Antibody mutations against Ubiquitin-like protein 5

Target, Ubiquitin-like protein 5: MIEVVCNDRLGKKVRVKCNQEDTIGDLKKLIAAQTGTRWEKIVLKKWYTIFKNHVSLGDYEIHDGMNLELYYL

Starting antibody Fv, numbered sequentially along each chain: VH: QVQLVQSGAEVKKPGASVKVSCKASGYTPDSTINHWVRQAPGQGLEWMGRIIIPDGNTKYAPRLQDRVTMTRDTSTSTVYMELSSLRSEDTAVYYCARWDPELPLLYWGQGTTVTVSS VL: DVVMTQSPLSLPVTLGQPASISCKSSQSLDQSKGNRYLHWFQQRPGQSPRRLIYKVSNRDSGVPDRFSGSGSGTDFTLKISRVEAEDVGVYYCMQRLQGLGTFGQGTRLEIK

Every structure and outcome here is a prediction, and none comes from measurement.

1. Light Tyr37 rests against target Gly58. What does phenylalanine in its place do? Prediction: The variant scores level with the starting design, which remains the template, the best design so far. Phe37 touches target Gln20 and Gly58, while heavy Trp99 loses a hydrogen bond to the backbone of target Asp59. Gain and loss may cancel.

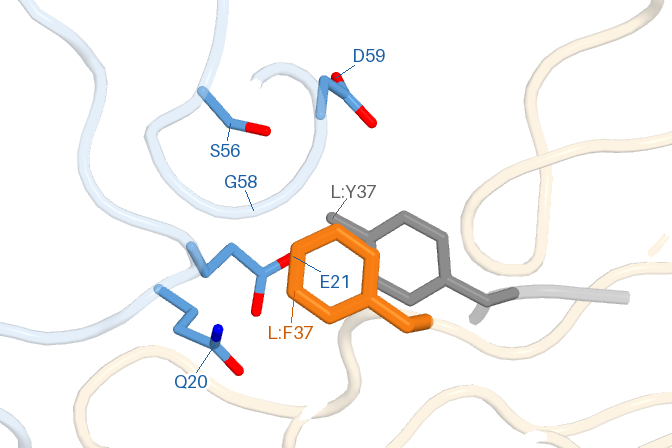
Phenylalanine (orange) in place of light Tyr37 (gray), with target Gln20, Gly58 and Asp59 (blue). Here and below, any dashes link polar atoms that lie close in one sampled model; a bond that most other predictions lack is treated as absent in the text.

2. Heavy His35 grazes target Glu61, and heavy Asp55 hydrogen-bonds to target His63. What about tyrosine in place of His35 and lysine in place of Asp55? Prediction: The pair scores below the template, which stays. No reliable binding pose emerges, so contacts cannot explain why.

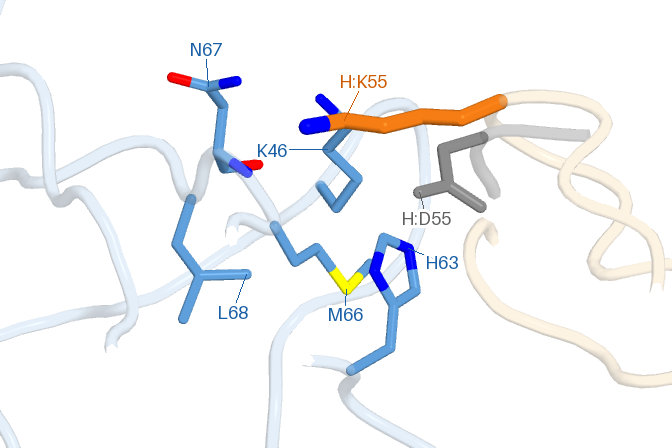
Lysine in place of heavy Asp55, overlaid on the template's pose near target Lys46 and His63.

3. Heavy Asn57 touches target His63, and light Asn35 touches target Glu21. How do serine in place of Asn57 and glycine in place of Asn35 fare? Prediction: Together they are predicted to be harmful and are dropped. Smaller residues may give up packing, but the antibody's placement is too uncertain to tell.

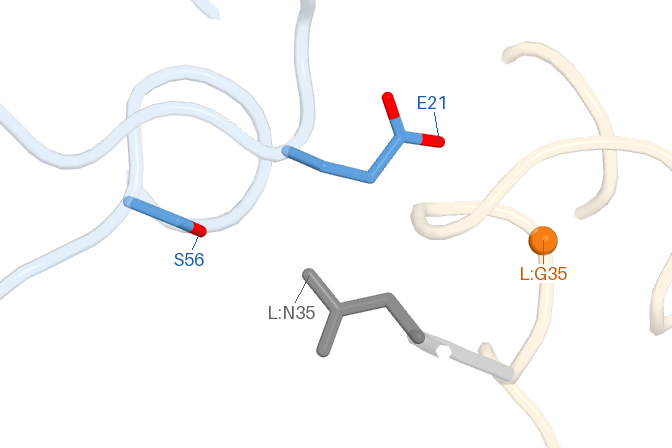
Glycine in place of light Asn35, overlaid on the template's pose near target Glu21 and Ser56.

4. Light Arg36 makes no lasting target contact. What follows from phenylalanine in its place? Prediction: The mutation scores above the template and is carried forward. Phe36 lies against target Glu21, and heavy Glu102 gains contact with target Val55 and a backbone hydrogen bond to target His54. These gains apparently outweigh lost contacts with target Asp26, Gly58 and Asp59, perhaps because a rigid ring packs more steadily than flexible arginine.

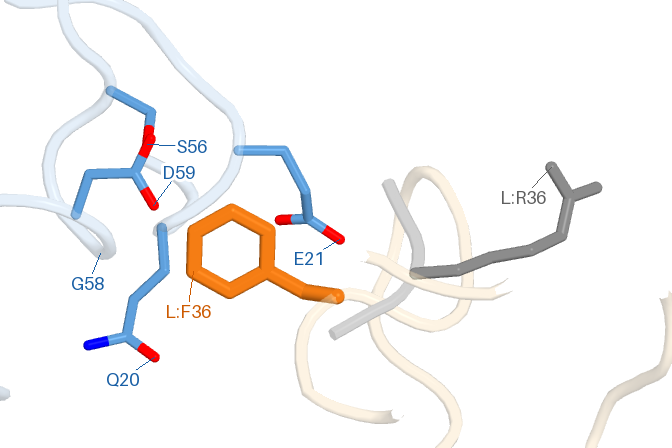
Phenylalanine in place of light Arg36, with target Gln20 and Glu21.

5. Light Gln31 and Phe36 both touch target Glu21. What happens with glycine in place of Gln31 and glutamine in place of Phe36? Prediction: The variant scores below the template and is set aside. Gly31 only brushes Glu21, Gln36 has no stable partner, and heavy Glu102 loses its new contacts. Packing around Glu21 seems to matter.

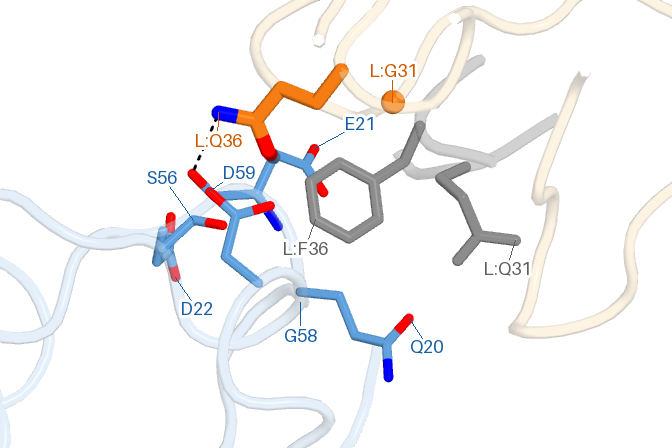
Glycine and glutamine in place of light Gln31 and Phe36, near target Glu21.

6. Light Arg96 forms a salt bridge with target Glu61. How does histidine do in its place? Prediction: It is predicted to be harmful, so arginine stays. The pose is uncertain, but a shorter, mostly neutral histidine is unlikely to preserve the bridge.

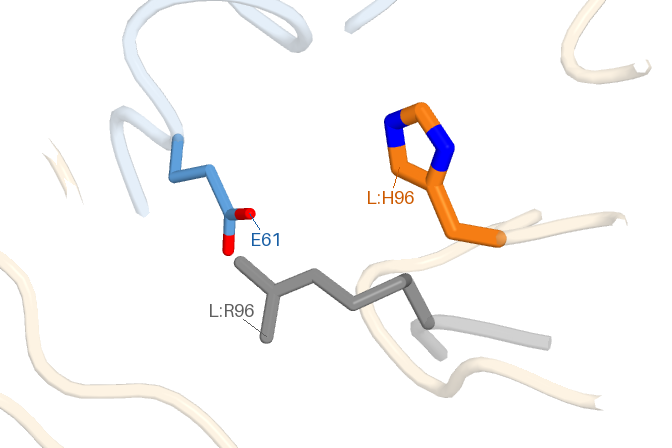
Histidine in place of light Arg96, with target Glu61.

7. Heavy Arg50 forms a salt bridge with target Glu61, and heavy Asn57 now grazes target Trp47. What about asparagine in place of Arg50 and phenylalanine in place of Asn57? Prediction: This round scores far below the template, which stands. Losing the charge pair may contribute, though there is no dependable pose to confirm it.

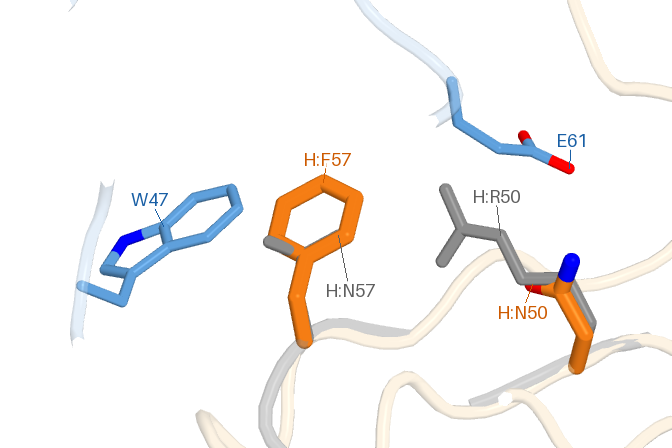
Asparagine and phenylalanine in place of heavy Arg50 and Asn57, overlaid on the template's pose near target Trp47 and Glu61.

8. Heavy Ser31 touches target Tyr60, and heavy Pro101 touches target Asp59 and Tyr60. What do histidine in place of Ser31 and serine in place of Pro101 do? Prediction: The pair is predicted to be harmful and is dropped. His31 finds no steady contact, while Ser101 hydrogen-bonds to the Asp59 backbone. The antibody shifts, gaining contacts with target Tyr48 and His63, but heavy Glu102 loses its packing against target Lys52 and hydrogen bonds to His54 and Tyr60, probably a poor trade.

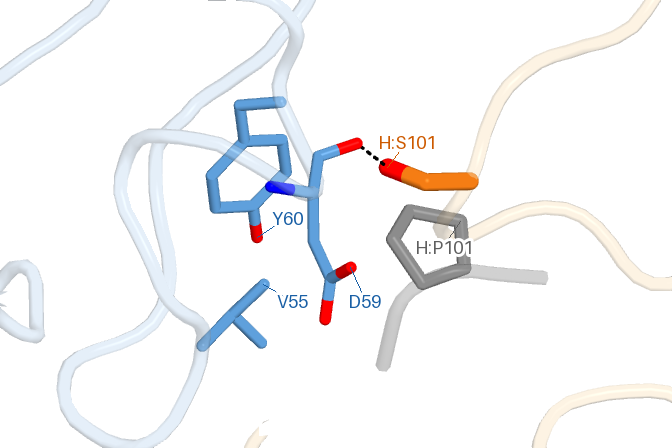
Serine in place of heavy Pro101, with target Asp59 and Tyr60.

9. Heavy Pro54 skims target Tyr48 and Thr49, while heavy Pro104 has no steady target partner. What about tyrosine in place of Pro54 and glutamine in place of Pro104? Prediction: The variant scores far above the template and replaces it. Tyr54 nestles against target Lys46, Thr49, Phe51 and Met66 and hydrogen-bonds to the target Tyr60 backbone. Gln104 hydrogen-bonds to target Asp59, while heavy Asp55 and light Ser32 lose contacts. The ring plausibly suits that partly hydrophobic patch, but either mutation could drive the gain.

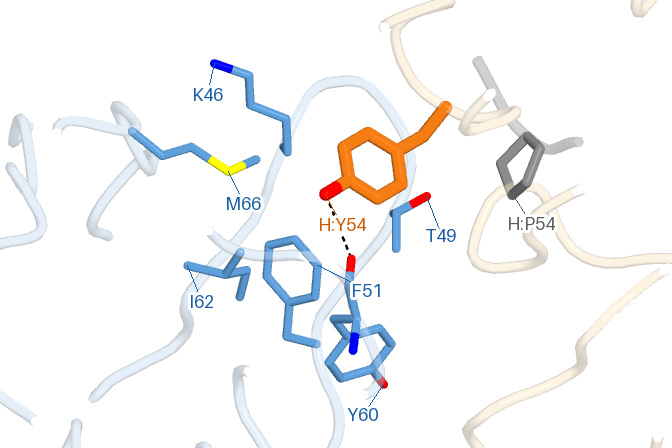
Tyrosine in place of heavy Pro54, with target Lys46, Thr49, Phe51 and Met66.

10. Heavy Pro101 lies against target Asp59 and Tyr60, while light Gly34 makes no stable contact. How do methionine in place of Pro101 and threonine in place of Gly34 fare? Prediction: They score far below the template and are discarded. Met101 keeps only Asp59, Thr34 adds no contact, and heavy Ile52 leaves target Glu61. As in round 8, the loop may miss proline's rigidity.

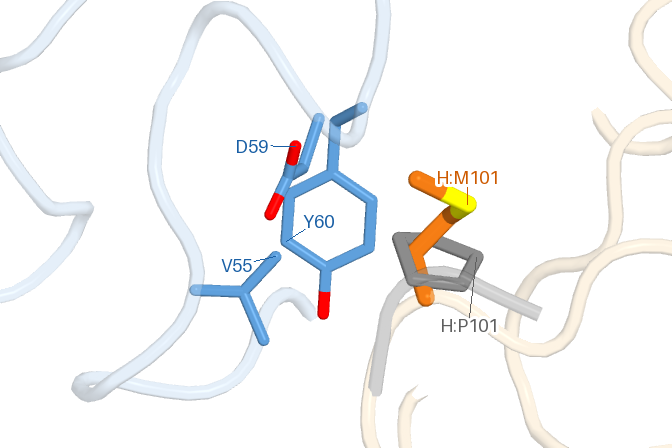
Methionine in place of heavy Pro101, with target Asp59 and Tyr60.

11. Heavy Glu102 engages target Lys52, His54, Val55 and Tyr60, and light Tyr37 brushes target Gln20. What happens with alanine in place of Glu102 and phenylalanine in place of Tyr37? Prediction: The pair is predicted to be very harmful, and the template stays. Ala102 keeps Lys52 and His54 but loses Val55 and Tyr60. Phe37 still brushes Gln20 and was harmless in round 1, so losing glutamate's reach and hydrogen bond to Tyr60 is the likelier cause.

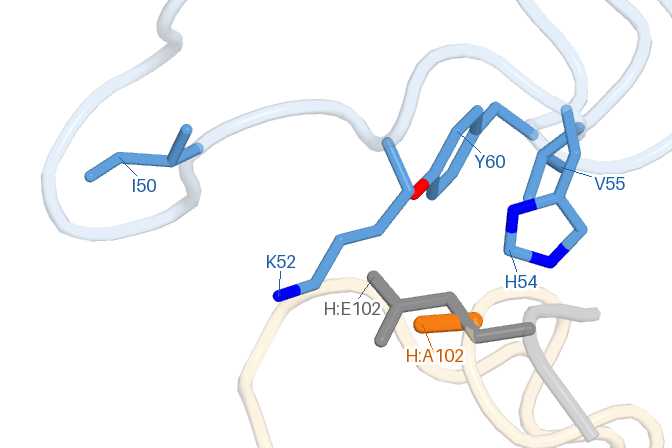
Alanine in place of heavy Glu102, with target Lys52, His54, Val55 and Tyr60.

12. Heavy Ser31 sits against target Tyr60. What does aspartate in its place do? Prediction: It scores below the template, so serine stays. Asp31 still touches Tyr60, but heavy Glu102 lets go of target Val55 and Tyr60. The added negative charge may repel that glutamate.

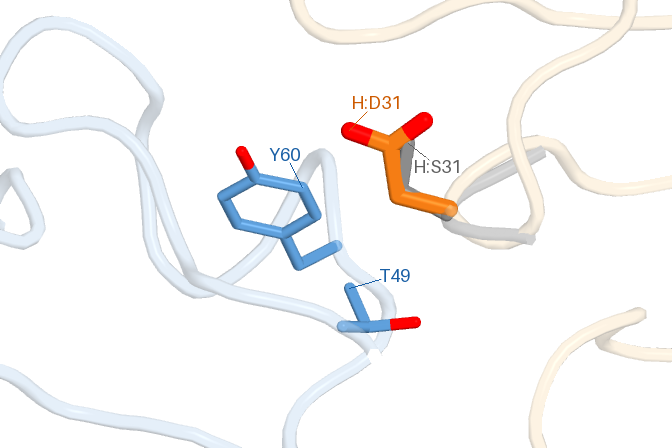
Aspartate in place of heavy Ser31, with target Thr49 and Tyr60.

13. Heavy Arg50 pairs with target Glu61, while light Lys33 currently lacks a steady partner. What about asparagine in place of Arg50 and arginine in place of Lys33? Prediction: The pair is predicted to be harmless but no better, and the template stays. Asn50 scarcely reaches Glu61, while Arg33 forms salt bridges with target Asp22 and Asp26, possibly offsetting the lost one.

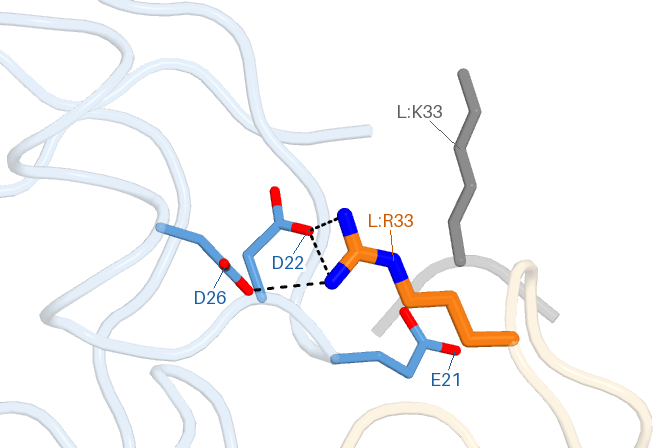
Arginine in place of light Lys33 near target Asp22 and Asp26, with the template overlaid on the new pose.

14. Heavy Trp99 grazes target Asp59, and light Tyr37 grazes target Gln20. What follows from phenylalanine in place of Trp99 and histidine in place of Tyr37? Prediction: The pair scores far above the template and is carried forward. Phe99 settles against Asp59, His37 hydrogen-bonds to target Glu21, and light Ser32 hydrogen-bonds to target Asn19. The smaller rings may fit more closely, though their separate effects are unknown.

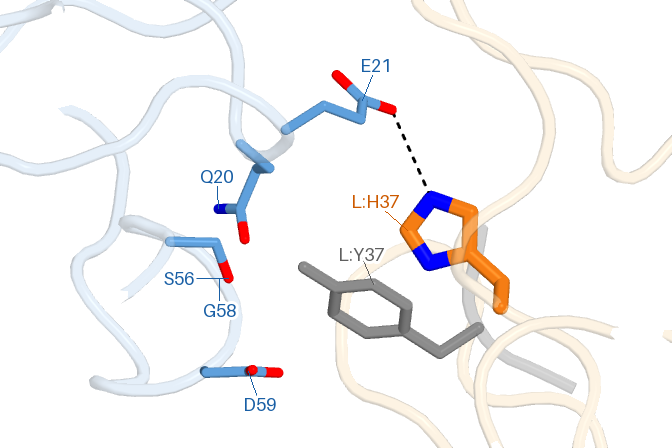
Histidine in place of light Tyr37, with target Gln20 and Glu21.

15. Heavy Asn57 skims target His63, and light Gln31 touches target Glu21. How do histidine in place of Asn57 and glutamate in place of Gln31 fare? Prediction: They score about level with the template, which is kept. His57 rests against His63, while Glu31 still touches Glu21 despite their like charges. Added packing may balance the repulsion.

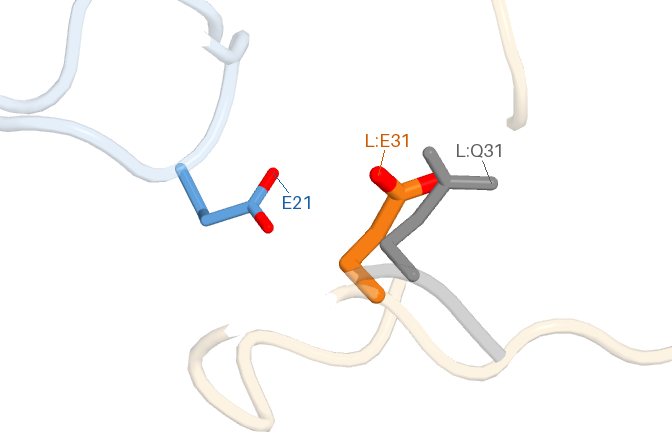
Glutamate in place of light Gln31, with target Glu21.

16. Heavy Ile33 touches target Glu61, and heavy Gln104 hydrogen-bonds to target Asp59. What does arginine in place of each do? Prediction: The variant scores far below the template and is dropped. Both arginines form salt bridges with those partners, yet light Gln31, Ser32 and Lys33 lose contacts with target Glu21, Asn19 and Asp26, respectively. The added bulk may disturb the light chain's fit.

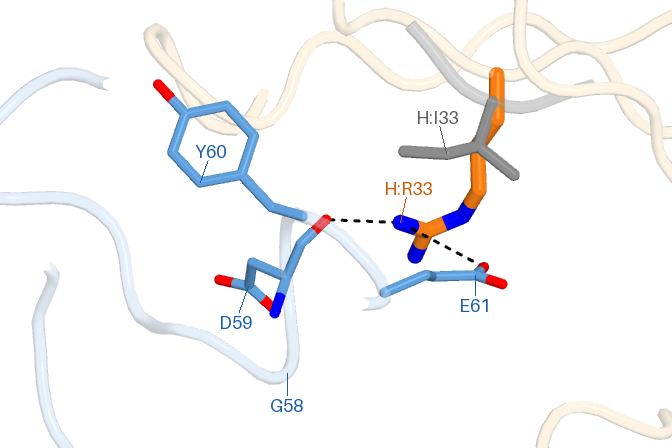
Arginine in place of heavy Ile33, with target Asp59 and Glu61.

17. Heavy Ile33 and Arg50 both contact target Glu61. What about proline in place of Ile33 and isoleucine in place of Arg50? Prediction: The pair is predicted to be harmful and is not kept. Both still touch Glu61, but the salt bridge disappears and heavy Tyr54 loses target Thr49 and Phe51. Either loss could explain the decline.

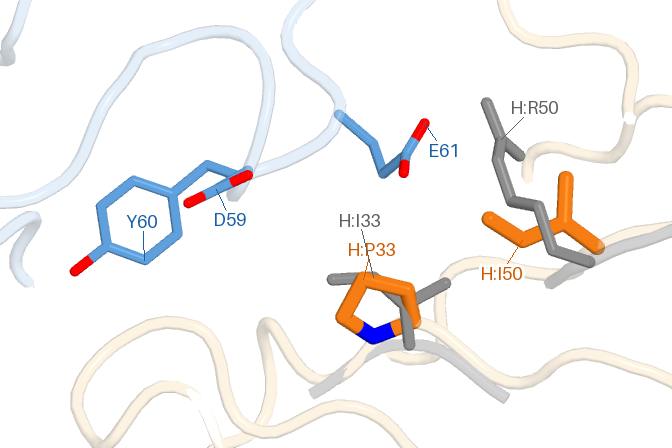
Proline and isoleucine in place of heavy Ile33 and Arg50, with target Glu61.

18. Heavy Phe99 rests against target Asp59, and light Phe36 against target Glu21. What happens with methionine in place of Phe99 and arginine in place of Phe36? Prediction: The pair scores far below the template, which stands. Met99 hardly reaches Asp59, Arg36 has no lasting contact, and light Gln31 and Lys33 lose contacts too. In keeping with round 4, rings seem to pack better here than flexible chains.

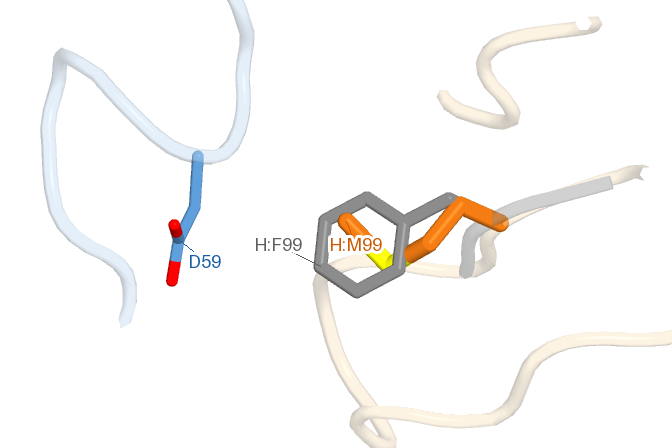
Methionine in place of heavy Phe99, with target Asp59.

The best design is the template from round 14, which scores far above the start and has a confidently predicted interface. It carries heavy Tyr54, Phe99 and Gln104 with light Phe36 and His37.

Final sequence: VH: QVQLVQSGAEVKKPGASVKVSCKASGYTPDSTINHWVRQAPGQGLEWMGRIIIYDGNTKYAPRLQDRVTMTRDTSTSTVYMELSSLRSEDTAVYYCARFDPELQLLYWGQGTTVTVSS VL: DVVMTQSPLSLPVTLGQPASISCKSSQSLDQSKGNFHLHWFQQRPGQSPRRLIYKVSNRDSGVPDRFSGSGSGTDFTLKISRVEAEDVGVYYCMQRLQGLGTFGQGTRLEIK

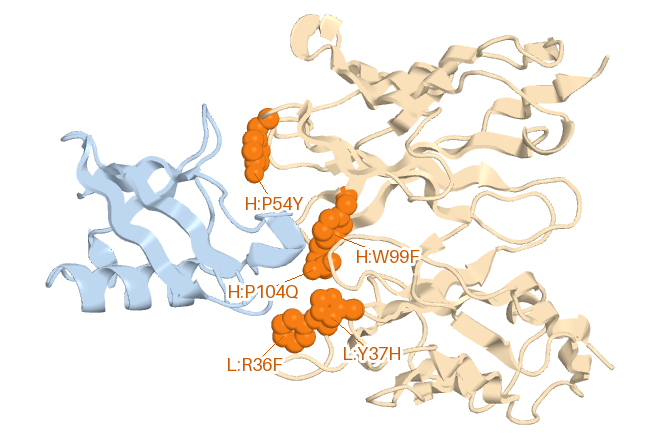
The final complex, with the target pale blue, the antibody pale orange and side chains that differ from the start as orange spheres.

The predictions favor a binder that meets this target's acidic residues with both packing and polar partners. Target Glu61 takes positive charges from heavy Arg50 and light Arg96, with aliphatic packing from heavy Ile33 and Ile52. Target Asp59 takes the ring of heavy Phe99, the amide of heavy Gln104 and the charge of light Lys55. Target Glu21 suits an aromatic ring at light 36 and hydrogen-bonding light His37, supported by light Gln31, while basic light Lys33 reaches target Asp22 and Asp26.

Elsewhere, they favor tyrosine at heavy 54 against target Phe51 and Met66, and small, neutral heavy Ser31, rigid Pro101 and hydrogen-bonding Glu102 around target Tyr60. They disfavor aspartate at heavy 31, shortening heavy Glu102, removing a salt bridge to Glu61 without compensation, and arginines at heavy 33 and 104 together. Most of these preferences rest on paired mutations, so they are firmer for the combinations than for any one residue.